Editing an antibody against a CpXC domain-containing protein from Methanosarcina

The target here is a CpXC domain-containing protein from Methanosarcina, and the binder is an antibody Fv, made of a heavy-chain variable domain (HC) and a light-chain variable domain (LC).

Target sequence: MNNTKSCEVRCTKCRNWFSSQLLQFEDEESFLHSIMYKNREPCPYCNAVVTYDKEIMRFVEKDGTGKVVKETRYLYDF

Starting design: VH: QVQLVESGGGVVQPGRSLRLSCAASGFTFSNSAMHWVRQAPGKGLEWVAVMSFNGRITDYVDSVKGRFTISRDNSKNTLYLQMNRLRAEDTAVYYCARTHGLKAPPDVKVINTTLYVWGQGTTVTVSS VL: DIQMTQSPSSLSASVGDRVTITCRASQGISKLLGWYQQKPGKAPKRLIYAASNLESGVPSRFSGSGSGTEFTLTISSVQPEDFVTYYCLQQLQLPLTFGGGTKVEIK

The two are predicted to dock like this:
Amino acid sequence: MNNTKSCEVRCTKCRNWFSSQLLQFEDEESFLHSIMYKNREPCPYCNAVVTYDKEIMRFVEKDGTGKVVKETRYLYDF
Amino acid sequence: QVQLVESGGGVVQPGRSLRLSCAASGFTFSNSAMHWVRQAPGKGLEWVAVMSFNGRITDYVDSVKGRFTISRDNSKNTLYLQMNRLRAEDTAVYYCARTHGLKAPPDVKVINTTLYVWGQGTTVTVSS
Amino acid sequence: DIQMTQSPSSLSASVGDRVTITCRASQGISKLLGWYQQKPGKAPKRLIYAASNLESGVPSRFSGSGSGTEFTLTISSVQPEDFVTYYCLQQLQLPLTFGGGTKVEIK
Repeated sequence: MNNTKSCEVRCTKCRNWFSSQLLQFEDEESFLHSIMYKNREPCPYCNAVVTYDKEIMRFVEKDGTGKVVKETRYLYDF
Repeated sequence: QVQLVESGGGVVQPGRSLRLSCAASGFTFSNSAMHWVRQAPGKGLEWVAVMSFNGRITDYVDSVKGRFTISRDNSKNTLYLQMNRLRAEDTAVYYCARTHGLKAPPDVKVINTTLYVWGQGTTVTVSS
Repeated sequence: DIQMTQSPSSLSASVGDRVTITCRASQGISKLLGWYQQKPGKAPKRLIYAASNLESGVPSRFSGSGSGTEFTLTISSVQPEDFVTYYCLQQLQLPLTFGGGTKVEIK
């Protein structure tokens, strides 16, 4: 079964995770090794414009039901 | 199969210019940030420059700022390094390296730093 | 700029020895450190990415560990082809910076 991979941003207003419309990383490694210069996207749930760096992003794999089975974050504070 | 082939190296006098090329194949060049790394004879590796996938962001090691210009032509799958006002300390093997890909709109500001596939290198010798 | 201090600059070992190479970053870099191997006259080859992930096709005797500022590359039982030079690379920020290198020599 093929899992889906995506880059998600956490909305700073409603706290939902949403898929980035701007960034399609090839894999987890590409996500981890990217230098971001603050991008902006509207949250699809609450319409707040989110300004983000890797600290509020994650790279996820989801199964066919949409369940997160693997999550990668910038992990300096774990 | 991913391939990077550098060319344009040679022997030149100080103060002259050279233009290096890195011909890429086997991957989507326009999705990849590209880097130059050099190695002086008998010395370690030194990162030189990067250009983002869309060409909008560049950065350089301090010792070459104002003298070197990185550029790319995505229609030709080729990366370039224009080296002006060459100095003896620029003598090195110059490698290009690719990163993993990113798809994004043209005005997104991202640099990828994974140097996972390298070319064979081209040698630049700057001597009187 | 982030400075990488790699030690030792050279070491001698016999085939079968355990070899440990260390890199220290001048500031925290999370796990954003790569290890590269370079044979004389050849381009560097990546062994390990993100501090501990082994590149496909790299022998399992190679392993990496560390996070933050301290990182190690370990060769559990060094083989004849491993007597070459190794570099770490911090990949958190520009300019990217390599360690000074470690030449592994046969005793």

Everything below, structures and outcomes alike, is a computational prediction; none of it was measured in an assay. Residues are numbered sequentially along each chain, not by an antibody numbering scheme. Each trial edits the parent sequence, meaning the best design so far.

Trial 1 makes two edits: G to Y at HC position 101, in CDR-H3, and Y to T at LC position 49, in the framework. Predicted affinity for the target, compared with the parent sequence, is similar, so the parent stays as it was. G101 lies along the target's E26 loop, where its backbone hydrogen-bonds to the backbone of E26 and to the side chains of E26 and S30. Y101 loses the backbone-to-backbone bond, keeps the other two and packs against E26. On the light chain, Y49 packs against the target's E29, while T49 still touches E29 and adds a hydrogen bond to it. One plausible reading is that the small polar threonine makes up for the lost ring by bonding to the acid, though the two edits can't be separated.

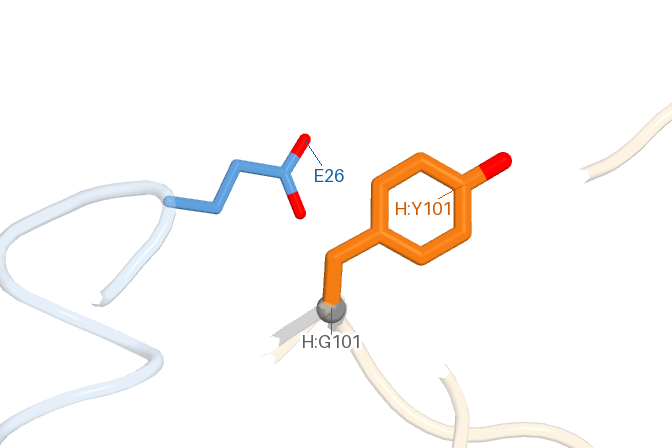
HC G101Y beside the target's E26, with the old side chain in gray, the new one in orange and the target in blue. In every panel, a dashed line is a polar contact in that particular model; the discussion ignores those that don't recur across predictions.

Trial 2 pairs K to T at HC position 109 with T to K at HC position 114, both in CDR-H3. The double variant is predicted to bind less strongly than the parent sequence, which is kept. K109 pairs backbone to backbone with Y37 on a target strand and also packs on it. T109 keeps both contacts and adds hydrogen bonds to Y37 and N39. T114 packs on the target's E29 and H33; K114 forms a salt bridge with E29 but packs only on H33. Meanwhile the nearby H100 lets go of E29. The new lysine may simply be displacing H100 from the same acid, so a salt bridge gained is not necessarily a net gain.

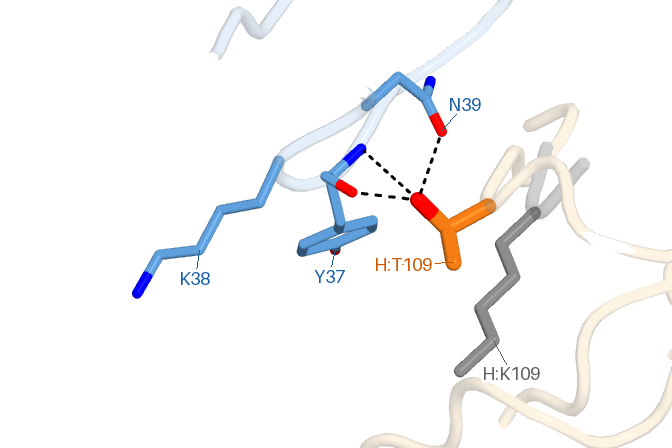
HC K109T, with the target's Y37, K38 and N39.

Trial 3 changes L to I at LC position 92, in CDR-L3. Predicted binding after this edit is on par with that of the parent sequence, which does not change. L92 packs on Y74, in a target loop. I92 only grazes Y74 and the strand residue I35, and on the heavy chain V110 loses its hold on M36. Leucine and isoleucine are similarly greasy and the same size, which may be why the swap costs so little even though the contacts look thinner.

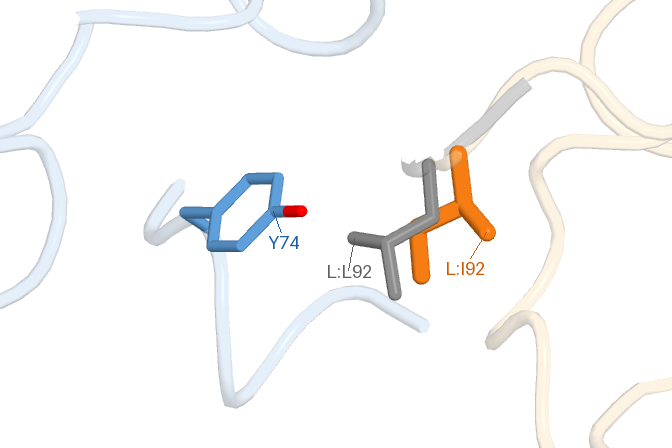
LC L92I, with the target's Y74.

Trial 4 changes K to R at HC position 109 and I to V at HC position 111, both in CDR-H3. Predicted affinity is again similar to the parent's, and neither edit is carried forward. R109 does just what K109 did, pairing with the backbone of the target's Y37 and packing on that residue. V111 keeps the backbone pairing that I111 has with the target's I35 and now packs on that side chain too. Elsewhere, H100 gains a hydrogen bond to D27 and L102 loses L23. Both swaps are conservative, one positive charge for another and one branched aliphatic for another, which probably explains the flat result.

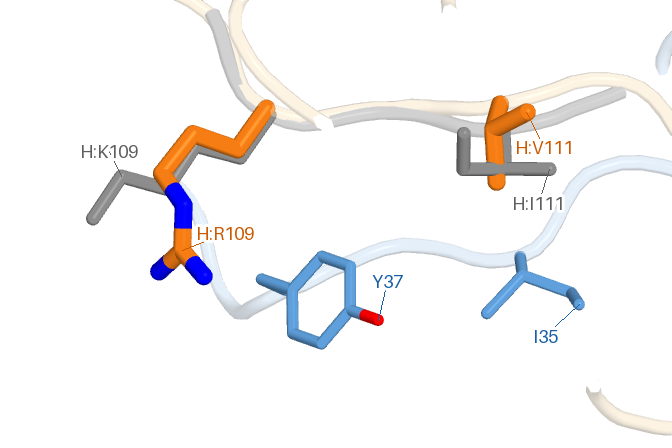
HC K109R and I111V, with the target's I35 and Y37.

Trial 5 trims L to A at HC position 102, in CDR-H3. The variant is predicted to bind about as strongly as the parent sequence, and the parent is retained. L102 reaches two hydrophobic residues in a target loop, L23 and F25. The shorter A102 keeps F25 and gives up L23, while V108 picks up packing on L22. That new contact may offset the lost bulk; either way, leucine does not seem to be earning much here.

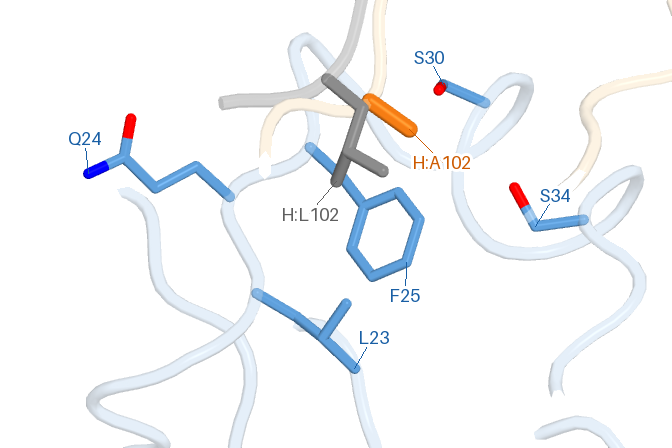
HC L102A, with the target's L23, Q24, F25, S30 and S34.

Trial 6 changes A to P at HC position 104, in CDR-H3. Predicted binding after the edit is worse than that of the parent sequence, so alanine stays. A104 only skims the target's L22 and L23, and P104 makes no lasting contact at all. The larger losses are at other loop positions: L102 comes off L23, V110 comes off M36, and N112 drops its hydrogen bond to the side chain of S30. Proline is bulkier than alanine and restricts the backbone, so it may be disturbing the shape of the loop, not just one contact.

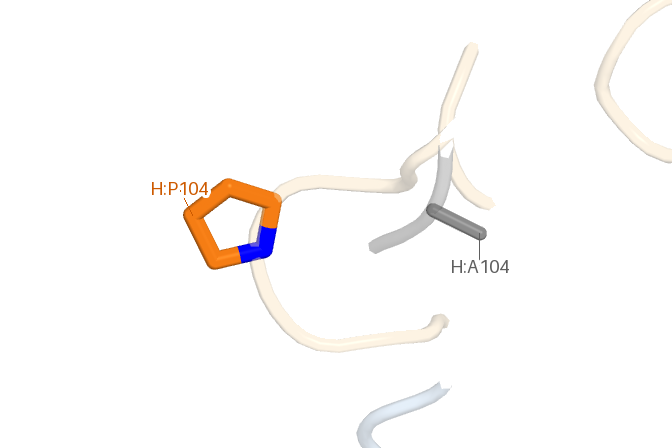
HC A104P, with the old binder laid onto the new pose and no target residue close enough to be drawn.

Trial 7 changes N to V at HC position 112, in CDR-H3. Predicted affinity is higher than the parent's, and V112 is carried forward. The side chain of N112 hydrogen-bonds to the target's S30, at both its backbone and its side chain, and to the side chain of S34. V112 cannot make any of those bonds and packs on S30 instead. Around it, V110 gains packing on F25, while H100 shifts from E29 to E26. A likely reason is that a nonpolar side chain is cheaper to bury here than an amide, even one with hydrogen bonds to the target.

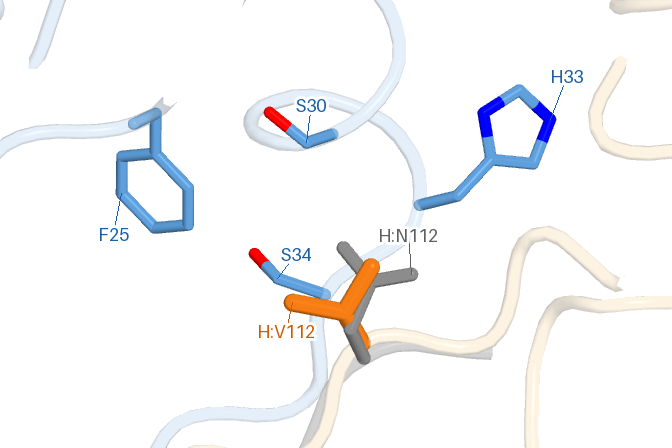
HC N112V, with the target's F25, S30, H33 and S34.

Trial 8 changes G to I at HC position 101, in CDR-H3, and L to G at LC position 32, in CDR-L1. This double variant is predicted to bind less strongly than the parent sequence, which is kept. G101 holds E26 through its backbone; I101 loses those hydrogen bonds and merely packs on E26. L32 rests on the target's own L32 and on H33, both in a helix, whereas G32 barely reaches H33. A greasy side chain against an acid and a missing one against a helix could each do harm, and the trial doesn't say which matters more.

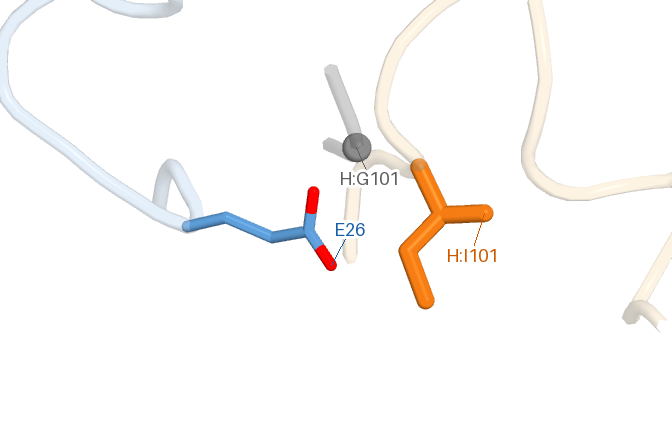
HC G101I, with the target's E26.

Trial 9 changes K to H at HC position 109, in CDR-H3, on its own. Predicted binding is worse than that of the parent sequence, and lysine stays. The contacts give little clue why: H109 keeps both the backbone pairing with the target's Y37 and the packing on it, and LC S30 even gains a contact with F78, at the end of the target chain.

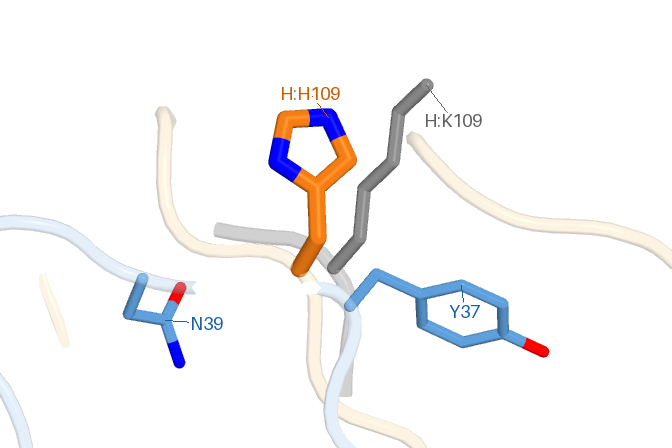
HC K109H, with the target's Y37 and N39.

Trial 10 changes R to H at HC position 98 and G to D at HC position 101, both in CDR-H3. Predicted affinity is lower than the parent's, and neither edit is kept. R98 passes close to the target's E26 without holding it, and H98 makes no steady contact. D101 keeps one backbone hydrogen bond to E26 but loses the backbone-to-backbone one, and it sets a negative charge beside a negative charge. V112 also loses its packing on S30. Repulsion between the two acids is the likeliest problem, though R98H may contribute.

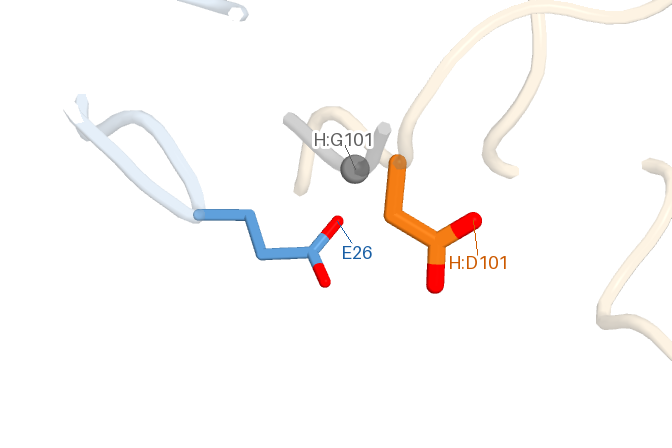
HC G101D, with the target's E26.

Trial 11 changes I to P at HC position 57, in CDR-H2, and L to Y at HC position 102, in CDR-H3. The double variant is predicted to bind more strongly than the parent sequence, and both edits are carried forward. I57 packs on the target's Y37, and P57 hardly touches it. L102 packs on L23 and F25; Y102 keeps only F25. Other residues fill in, with V110 now on L23, V112 on F25 and LC S30 on F78. An aromatic ring at position 102 may suit the aromatic F25, but the gain belongs to the pair until each edit is tried alone.

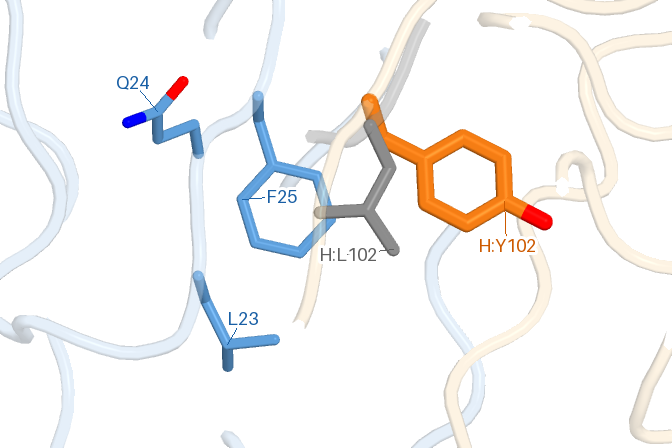
HC L102Y, with the target's L23, Q24 and F25.

Trial 12 changes K to H at HC position 109 and T to N at HC position 114, both in CDR-H3. Predicted binding is better than that of the parent sequence, and both edits are carried forward. H109 packs on the target's Y37, as K109 did. N114 keeps T114's packing on E29 and H33 and adds a hydrogen bond to E29. H100 now bonds to D27 and packs on D27 and E29, while V110 leaves L23, V112 leaves F25 and LC S30 leaves F78. Asparagine may suit this spot because it is polar enough for the acid and compact enough to keep the packing. Histidine at 109 was predicted to do worse alone, but on an earlier parent, so the credit stays shared.

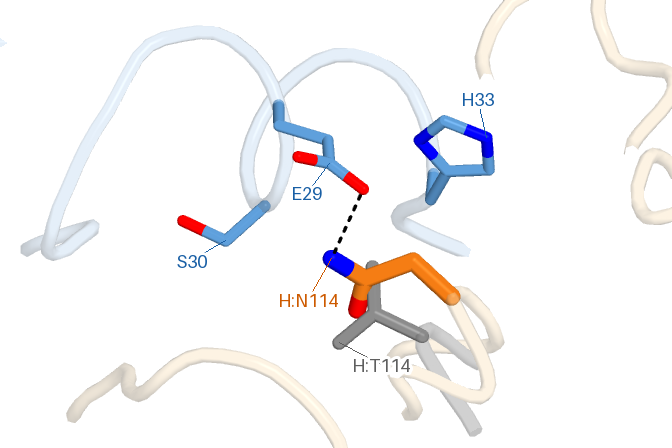
HC T114N, with the target's E29, S30 and H33.

Trial 13 changes T to V at HC position 113 and Y to R at HC position 116, both in CDR-H3. Predicted affinity is lower than the parent's, and both edits are dropped. T113 pairs with the backbone of the target's H33 through its own backbone and also through its side chain, and it packs on I35. V113 keeps the backbone pairing and packs on both residues but cannot make the side-chain bond. Position 116 has no steady target contact before or after. The lost hydrogen bond is a reasonable suspect, though Y116R can't be cleared.

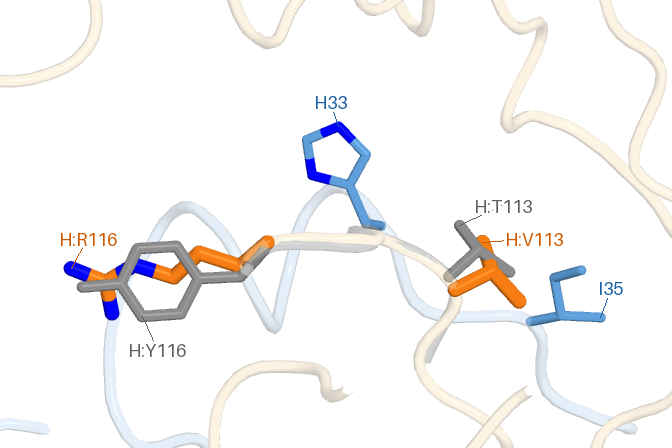
HC T113V and Y116R, with the target's H33 and I35.

Trial 14 changes R to D at HC position 98, in CDR-H3, and Y to F at LC position 49, in the framework. The double variant is predicted to bind far less strongly than the parent sequence, which is kept. F49 still packs on the target's E29, as Y49 does. D98 makes no steady contact, where R98 at least brushed E26, and LC S30 slips from Y74 to F78. The contact changes look small for so large a drop. Replacing a positive charge with a negative one near an acidic stretch of the target may be part of it.

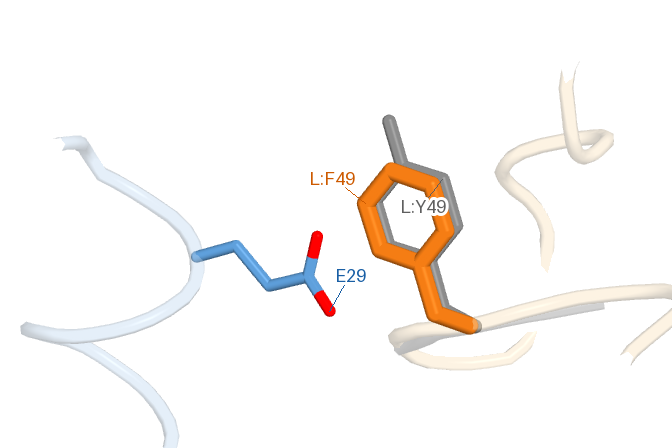
LC Y49F, with the target's E29.

Trial 15 changes K to V at HC position 103 and P to S at HC position 105, both in CDR-H3. Predicted binding is worse than that of the parent sequence, so both originals stay. V103 keeps the backbone pairing with the target's Q24. S105 still packs on L22 and adds a backbone hydrogen bond to it, and V108 finds new packing on L23 and N39. LC S30 loses Y74, but overall the contacts do not explain the decline.

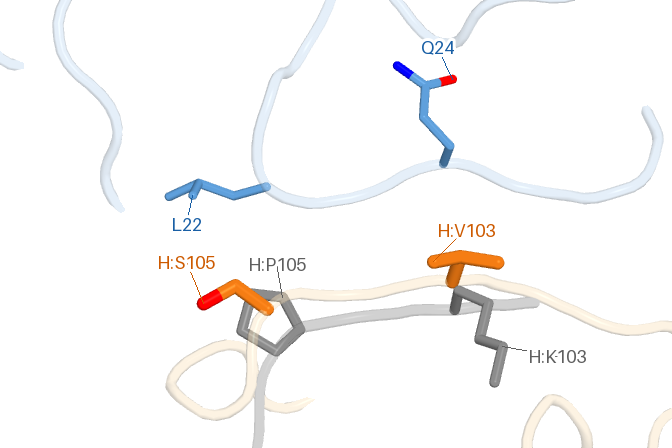
HC K103V and P105S, with the target's L22 and Q24.

Trial 16 changes G to Q at HC position 101, in CDR-H3, and L to Y at LC position 32, in CDR-L1. Predicted affinity is far lower than the parent's, and neither edit is kept. Q101 holds on to E26 but loses the backbone hydrogen bond to S30. Y32 still packs on the target's L32 but trades H33 for Y74. Both new side chains are larger than the ones they replace, and crowding is a fair guess, without saying at which position.

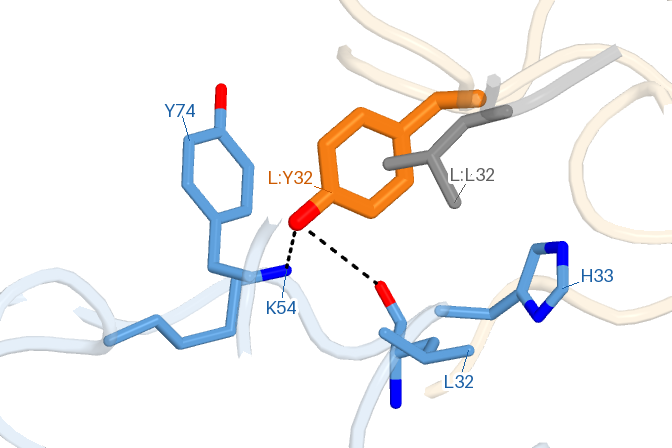
LC L32Y, with the target's L32, H33, K54 and Y74.

The best design overall is therefore the one from trial 12. It carries I57P, L102Y, K109H, N112V and T114N, all on HC, and is predicted to bind far better than the starting design.

Best design: VH: QVQLVESGGGVVQPGRSLRLSCAASGFTFSNSAMHWVRQAPGKGLEWVAVMSFNGRPTDYVDSVKGRFTISRDNSKNTLYLQMNRLRAEDTAVYYCARTHGYKAPPDVHVIVTNLYVWGQGTTVTVSS VL: DIQMTQSPSSLSASVGDRVTITCRASQGISKLLGWYQQKPGKAPKRLIYAASNLESGVPSRFSGSGSGTEFTLTISSVQPEDFVTYYCLQQLQLPLTFGGGTKVEIK

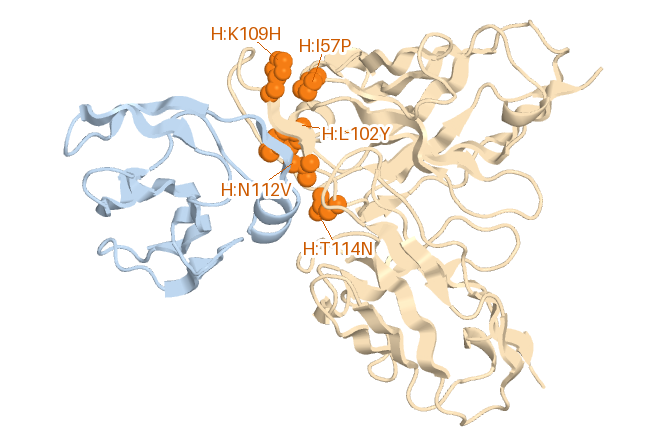
The whole final complex, with the target in pale blue, the binder in pale orange and the side chains that differ from the start as orange spheres.

What do the predictions say this target wants? Mostly a long CDR-H3 that runs along it, pairing backbone to backbone with E26, Q24, I35 and H33. HC 101 favors glycine: tyrosine was tolerated in a pair, while isoleucine, aspartate and glutamine all appeared in losing pairs. HC 112 favors a small nonpolar side chain over asparagine, the clearest lesson here because valine was tested alone. HC 104 favors alanine over proline, also from a single edit. HC 102 accepts alanine, and tyrosine was part of a winning pair, facing F25.

Near E29, the predictions favor a compact polar residue at HC 114. Asparagine came out ahead and lysine behind, each alongside a change at 109. HC 109 itself seems to depend on context, since histidine lost alone and won beside N114. Threonine at HC 113 looks worth keeping for its side-chain bond to H33, though valine was tried only in a pair.

On the light chain, position 32 favors leucine over glycine or tyrosine, though both were tested in pairs, and position 92 takes leucine or isoleucine equally well. R46 forms a salt bridge with E29 and was never varied.

The main thing to avoid is added negative charge near E26, D27 and E29: both edits that introduced an aspartate, at HC 98 and HC 101, were in losing pairs.